Mutations in a minibinder designed against a GntR C-terminal domain-containing protein

The target was a GntR C-terminal domain-containing protein from Desulfovibrionaceae.

Target sequence: MQVEGFVTILPQRGVVVNALTHEDKKYIFEVCGGLEYQAVISTFPLLTEEHILEMEMYNSRIMMSSKGSRYEDCNAINSNFHNAYLKACPNPYLVYLLHMNRERLFVFTERDWGEKFREANYNEHNVIIDLVRAGDAQKMAEYIRDIHWAYTWE

Starting binder sequence: MTLDELLEKYFDSETPEEAKKNWKKAEPKVKSELGSEKADALYKARVTLKVDDIEDALQLAADNGLVKASLALYRLLKKAEAKEAAAQ

In silico complex, binder last:
């Protein structure tokens, strides 16, 4: 039997998906916020104009998806926004742990990419981009941890 | 040259003459790897320079992992959006 986080693999019966409690989600958000905070600090000196342009491009695609794109595309676009800068992170252990915990949330939490959620993410991503362009690694990391990863669902 | 690099040059062309030359270089590989329907959509974006056509091409390029082409299309998109906003 292989166990990796919230998934149990039974060789003859397939994958059993373990449900996340509200408290589980809260703690995973907290873990992800801390991991991405440190990943941003470590990555910031390596960021180039091309990384920032890529962030802008993926963020613009979130709003383009409202022209008939499927909601599943928005999950991928959002992941690519973060990967645009995280791919430069020099610490592969940070990136691995962050991605693993993000996948737990995606597997067990249905994300409704309706207009409000897309607009909120678009606006938050624009703040992140502004902080990158301002050269403020500390404020970017704090915003991601404290606002972007804030657990606000009841 | 990779497909991504060929398309980047096509979308970044400064003049219509450069665009025609760069498309002729890219077209065989675009059709071979992506097919004629996708090639037509990519070609159309640079010819029409309309926001909708560029958005369609950008989604197509990004979906196929063509990062350099996607960034070139994003630069075209910003220019097209500015032009349409000024015309209003």
């Amino acid at each position: 039997m292989q166990v990796e986080g919230f998934v149990t693999i039974l060789p003859q019966r397939g994958v059993v998906v373990n449900a996340l409690t509200h408290e589980d989600k809260k703690y995973i958000f907290e873990v992800c916020g801390g991991l991405e905070y440190q990943a941003v600090i470590s990555t910031f000196p390596l960021l180039t104009e091309e990384h920032i342009l890529e962030m802008e491009m993926y963020n613009s695609r979130i709003m383009m998806s409202s022209k008939g794109s499927r909601y599943e595309d928005c999950n991928a676009i959002n992941s690519n926004f973060h990967n645009a800068y995280l791919k430069a992170c020099p610490n592969p252990y940070l990136v691995y742990l962050l991605h693993m915990n993000r996948e737990r949330l995606f597997v067990f939490t249905e994300r409704d990419w309706g207009e409000k959620f897309r607009e909120a993410n678009y606006n938050e991503h624009n703040v992140i981009i502004d902080l990158v362009r301002a050269g403020d690694a500390q404020k970017m990391a704090e915003y991601i941890r404290d606002i972007h990863w804030a657990y606000t669902w009841e | 040259m990779t497909l991504d690099e060929l398309l980047e040059k096509y979308f970044d062309s400064e003049t219509p003459e450069e665009a025609k030359k760069n498309w002729k270089k890219a077209e065989p590989k675009v059709k071979s790897e992506l097919g004629s329907e996708k090639a037509d959509a990519l070609y159309k974006a640079r010819v029409t320079l309309k926001v909708d056509d560029i958005e369609d091409a950008l989604q197509l390029a990004a979906d196929n992992g063509l990062v350099k082409a996607s960034l070139a299309l994003y630069r075209l998109l910003k220019k097209a959006e500015a032009k349409e906003a000024a015309a209003q």

All structures and outcomes described here were predicted by computation, and no affinity was measured.

The binder with Y74I was predicted to underperform the parent, initially the starting design, by a wide margin. In the parent, Tyr74 on binder helix 5 lay against target Leu53, Glu56 and Met57. The mutant could not be placed on the target with confidence. A short, β-branched isoleucine probably could not cover the surface spanned by a flat aromatic ring.

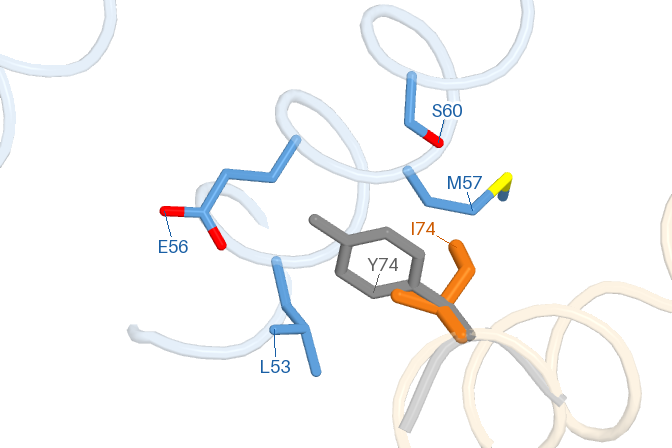
Y74I laid onto the parent's pose near target Leu53, Glu56, Met57 and Ser60, with the old side chain gray, the new one orange and target residues blue. In every panel, a dashed line is a polar contact in that particular model; only those that persist from model to model count as bonds in the text.

The E55F mutant's affinity was estimated to be far lower than the parent's. Glu55, on binder helix 4, had rested against target Met64 and formed a salt bridge with Lys67 in a target loop. No reliable complex emerged with phenylalanine, suggesting that a hydrophobic ring was a poor substitute for a long acidic side chain, even beside a methionine.

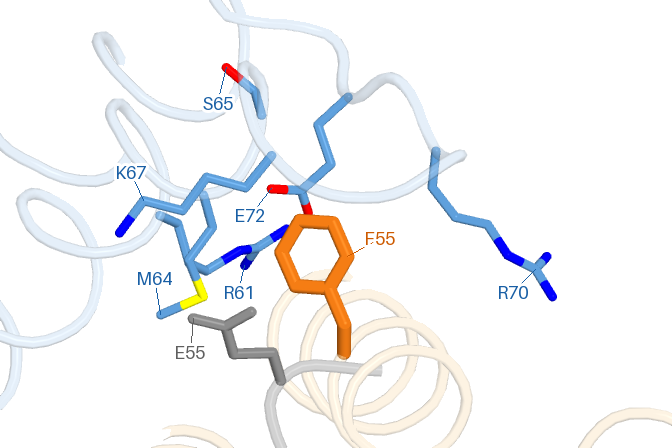
E55F with nearby target residues, including Arg61, Met64, Lys67 and Arg70.

Binding with Y74F was predicted to hold, and the mutation was not kept. Phenylalanine preserved the contacts with target Leu53, Glu56 and Met57 and added Ser60. Elsewhere, binder Arg75 reached target Leu53, while binder Leu58 lost target Met57 and binder Asp63 lost its salt bridge to target Arg61. The ring at position 74 appeared to matter more than its hydroxyl.

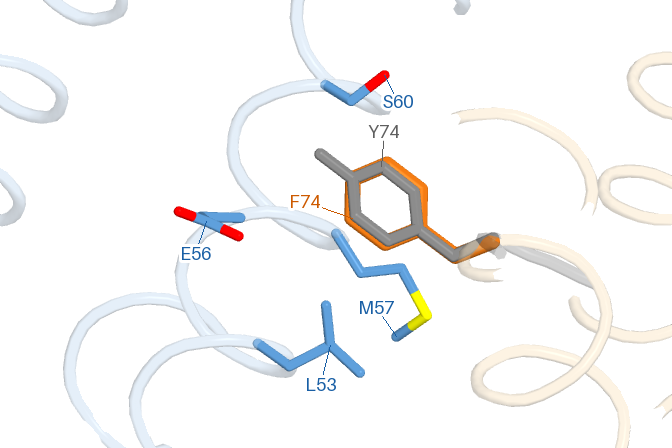
Y74F beside target Leu53, Glu56, Met57 and Ser60.

The binder with E55M and D63Y was predicted to fall far short of the parent. Both mutations removed acids from helix 4, which had paired with target Lys67 and Arg61, respectively, and the modelled arrangement became uncertain. Lost charge pairing was a plausible cause, although the two effects could not be separated.

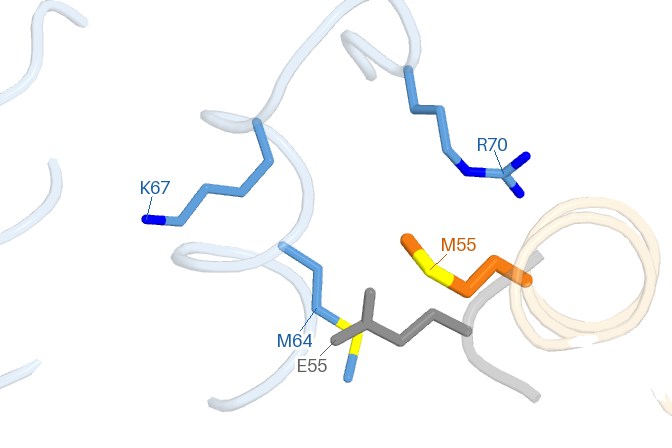
E55M near target Met64, Lys67 and Arg70.

The Q59N mutant's affinity was estimated to be far higher than the parent's, and it became the new parent. Gln59 on binder helix 4 had only grazed target Arg61, whereas Asn59 hydrogen-bonded to it. Neighboring binder Leu58 also came to rest against that arginine. Shortening the side chain by one methylene apparently put the amide where it could accept a hydrogen bond from the guanidinium group.

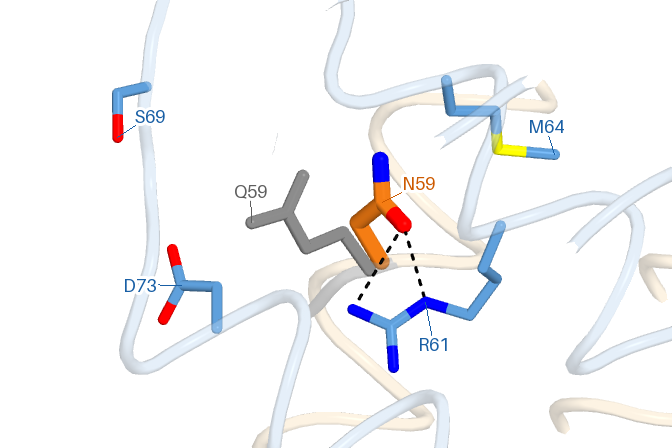
Q59N with target Arg61, Met64, Ser69 and Asp73.

Binding with D63G and L71I was predicted to stay about level, and neither mutation was retained. Glycine gave up the salt bridge to target Arg61. On helix 5, Leu71 had touched target Glu50, Leu53, Glu54 and Met57, but isoleucine kept only Leu53 and Glu54, while binder Val67 gained contact with Glu54. The tolerance of these losses suggested that the Asp63 salt bridge was not essential in this background.

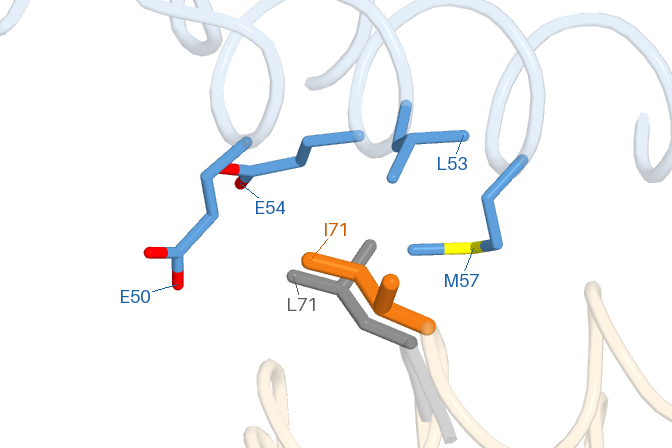
L71I beside target Glu50, Leu53, Glu54 and Met57.

The binder with L77N was predicted to be much weaker than the parent. Leu77 on helix 5 had scarcely met target Met64. Asparagine made fuller contact with it, but the binder shifted: its Leu58, Leu71 and Tyr74 lost target Met57, Glu54 and Leu53, respectively. New contacts from binder Leu58, Ala62 and Val67 evidently did not compensate. The leucine may have helped hold the binder's helices in position, a role poorly suited to a small polar residue.

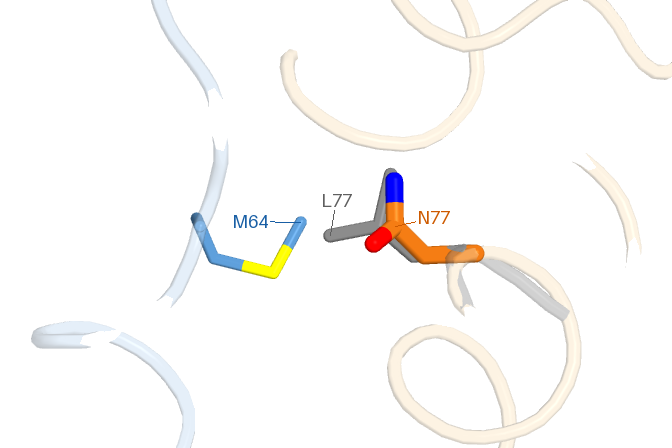
L77N near target Met64, with the old binder laid onto the new pose.

The affinity of the V67I, Y74F double mutant was estimated to exceed the parent's, and both mutations were carried forward. Val67 on binder helix 5 had been at the edge of contact with target Glu54 and Tyr58, and the larger isoleucine packed against Glu54. Phe74 again added target Ser60 to the ring's contacts. Binder Leu58 gained target Met64, while binder Ser70 lost target Met57. Because Y74F alone had been neutral in the starting design, fuller packing at position 67 was a likely contributor, but V67I was not tested alone.

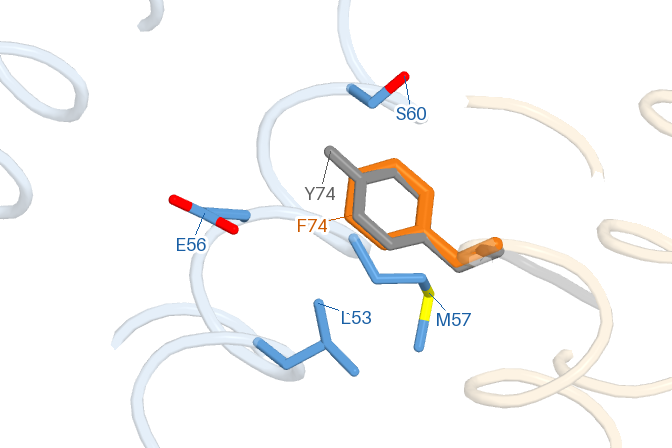
Y74F in the double mutant, with target Leu53, Glu56, Met57 and Ser60.

Binding with E55D and L71R was predicted to worsen sharply. The first mutation shortened the acid resting on target Met64, and the second put a long, charged side chain where leucine had covered target Glu50, Leu53, Glu54 and Met57. No dependable pose was found, so the nearby glutamates did not appear to rescue the pair through attraction to arginine. Either mutation could have been responsible.

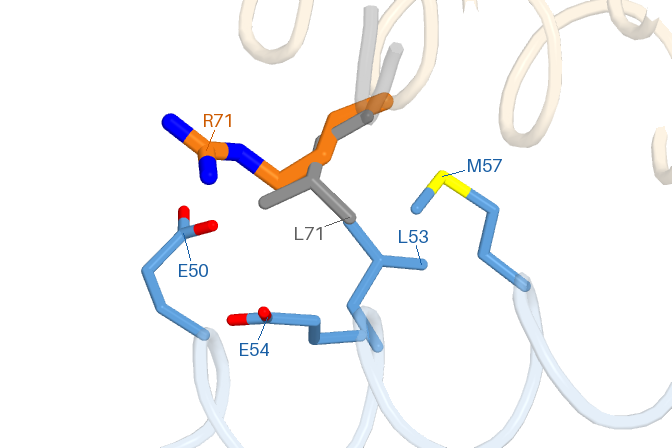
L71R near target Glu50, Leu53, Glu54 and Met57.

The binder with D56Q and F74M was predicted to perform far below the parent. Position 56 on binder helix 4 had no persistent target contact with either residue. Met74 still touched target Leu53, Glu56 and Met57 but lost Ser60. Binder Leu71 also lost target Met57, and binder Lys78 came close to the like-charged target Arg133. Together with Y74I, this pointed to a preference for an aromatic ring at position 74, though an effect of D56Q could not be excluded.

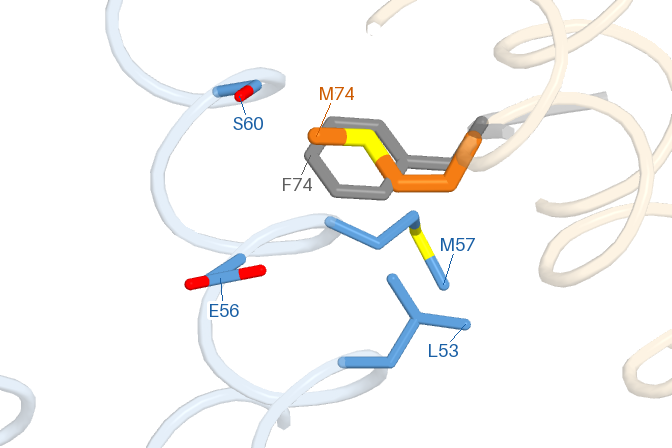
F74M beside target Leu53, Glu56, Met57 and Ser60.

The affinity of the Y10K, K38R mutant was estimated to be close to that of the parent, which was retained. These positions, on binder helices 1 and 3, made no lasting contact with the target before or after mutation, consistent with the neutral result. The only contact gained was between binder Ser70 and target Met57.

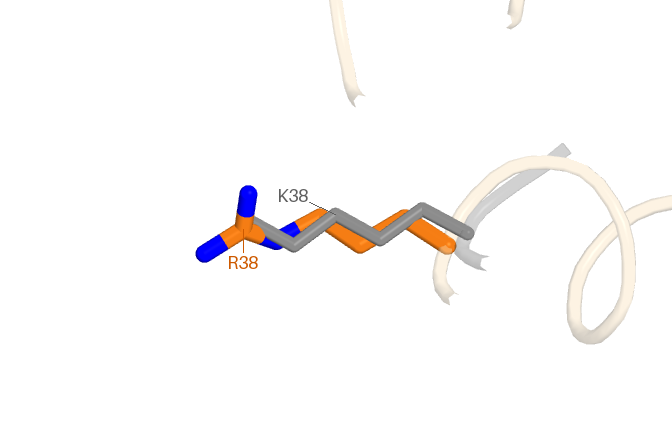
K38R, with no target residue close enough to be drawn.

Binding with A62D was predicted to change little, and the parent stayed in place. Ala62 on binder helix 4 had simply rested on target Arg61. Aspartate packed against both Arg61 and target Tyr58, forming a salt bridge with the former and a hydrogen bond with the latter. Binder Asn59 and Ser70 also gained packing against target Arg61 and Met57, respectively. The added contacts did not explain the flat outcome, although the cost of stripping water from a carboxylate may have offset them.

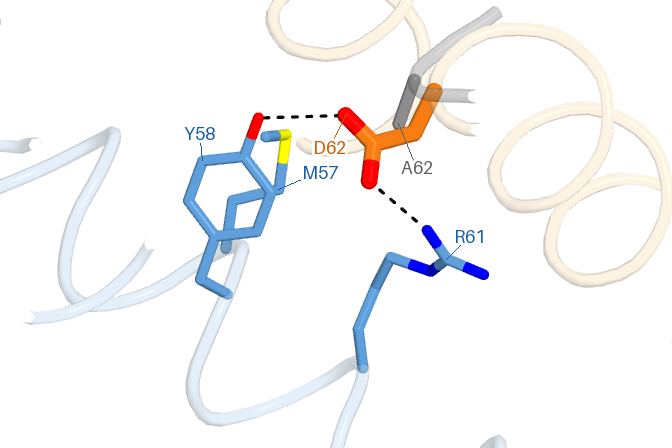
A62D with target Met57, Tyr58 and Arg61.

The binder with A62D and S70A was predicted to outbind the parent, and it became the new parent. Asp62 made the same bonds to target Tyr58 and Arg61. On helix 5, Ala70 packed against target Met57, which the parent's serine had only brushed. Binder Asn59 again gained packing on Arg61, and binder Leu58 lost target Met64. Since A62D alone had been neutral in the same parent, S70A made the difference, either by itself or in concert with Asp62. A small, nonpolar, helix-favoring residue probably suited the methionine better than a hydroxyl did.

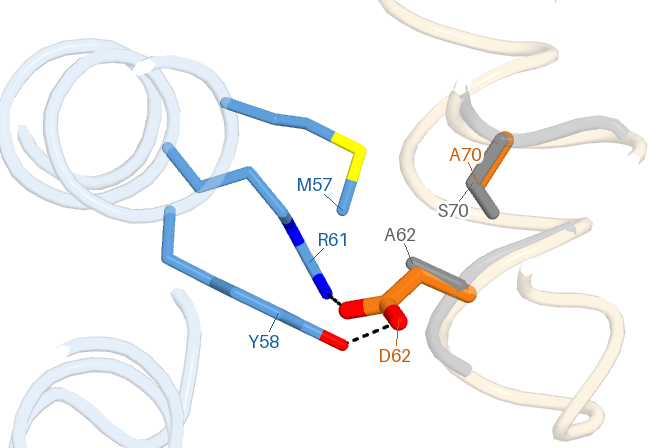
A62D and S70A with target Met57, Tyr58 and Arg61.

The affinity of the D52E, I67N mutant was estimated to be lower than the parent's. Position 52 on binder helix 4 had no stable target contact as either acid. Ile67 had packed against target Glu54 and Tyr58, and asparagine replaced that packing with hydrogen bonds to both. Nonpolar bulk therefore seemed more useful here than polar bonds that compete with water, although D52E may also have contributed.

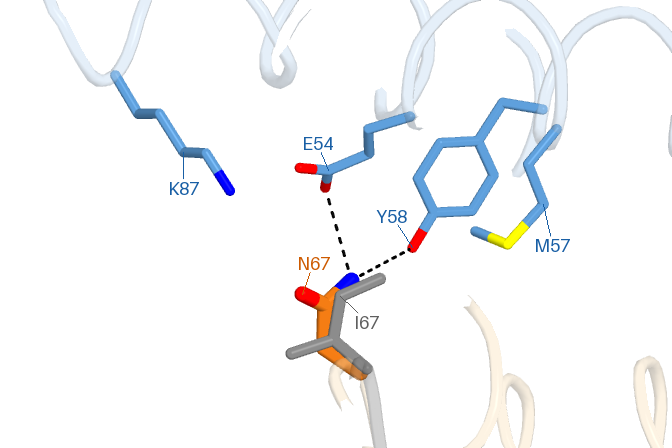
I67N near target Glu54, Met57, Tyr58 and Lys87.

Binding with E55D alone was predicted to deteriorate greatly. The parent's Glu55 packed against target Met64, and with aspartate the complex could no longer be modelled confidently. The charge was unchanged, so the side chain's reach probably mattered. This mutation might by itself have accounted for the earlier decline with E55D and L71R.

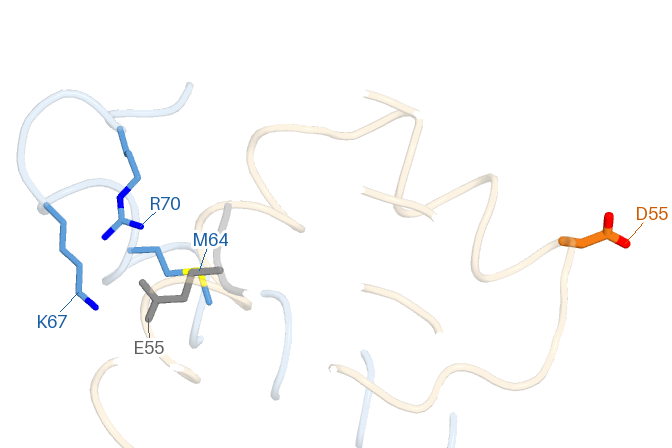
E55D laid onto the parent's pose, near target Met64, Lys67 and Arg70.

The binder with E55D and K78L was predicted to underperform the parent severely. Asp55 made only marginal contact with target Met64. On helix 5, leucine abolished the salt bridge from Lys78 to target Glu56 and found no consistent partner. The binder shifted, and its Ile67 lost target Tyr58. Because E55D alone was already so damaging in the predictions, the cost of K78L remained unclear.

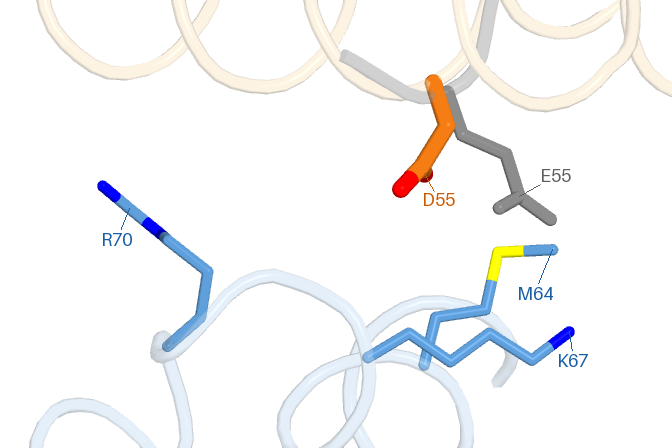
E55D in the double mutant, with target Met64, Lys67 and Arg70.

The best design overall carried Q59N, A62D, V67I, S70A and Y74F. It had a confidently modelled interface and was predicted to bind far better than the starting design.

Final binder sequence: MTLDELLEKYFDSETPEEAKKNWKKAEPKVKSELGSEKADALYKARVTLKVDDIEDALNLADDNGLIKAALALFRLLKKAEAKEAAAQ

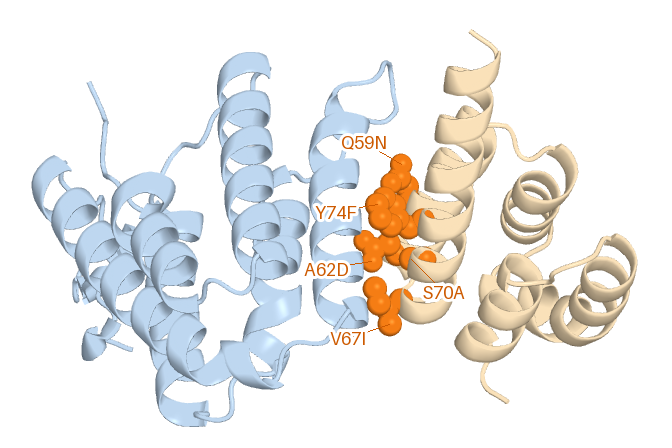
The whole final complex, with the target pale blue, the binder pale orange and side chains that differ from the start shown as orange spheres.

Overall, the predictions favored a binder whose helices 4 and 5 covered the target's helical surface from Glu50 to Met64. Helix 5 supplied mostly nonpolar packing: an aromatic ring at position 74 over target Leu53, Glu56, Met57 and Ser60, leucine or possibly isoleucine at 71, alanine at 70 against Met57, and isoleucine at 67 against Glu54 and Tyr58. Binder Arg75 and Lys78 bordered this patch, meeting target Leu53 and Glu56. On helix 4, the favored arrangement surrounded target Arg61 with Leu58, a short amide at 59 and aspartate at 62, the last showing a benefit only alongside Ala70. Binder Asp63 also paired with Arg61 but seemed less important.

The predictions also favored keeping glutamate at binder position 55 against target Met64. Its length and polar tip both appeared to matter, since every replacement fared badly, even though its salt bridge to target Lys67 was absent from the final model. They argued against losing the ring at 74 or placing asparagine at 77 and, less certainly because other mutations were present, against asparagine at 67 or arginine at 71.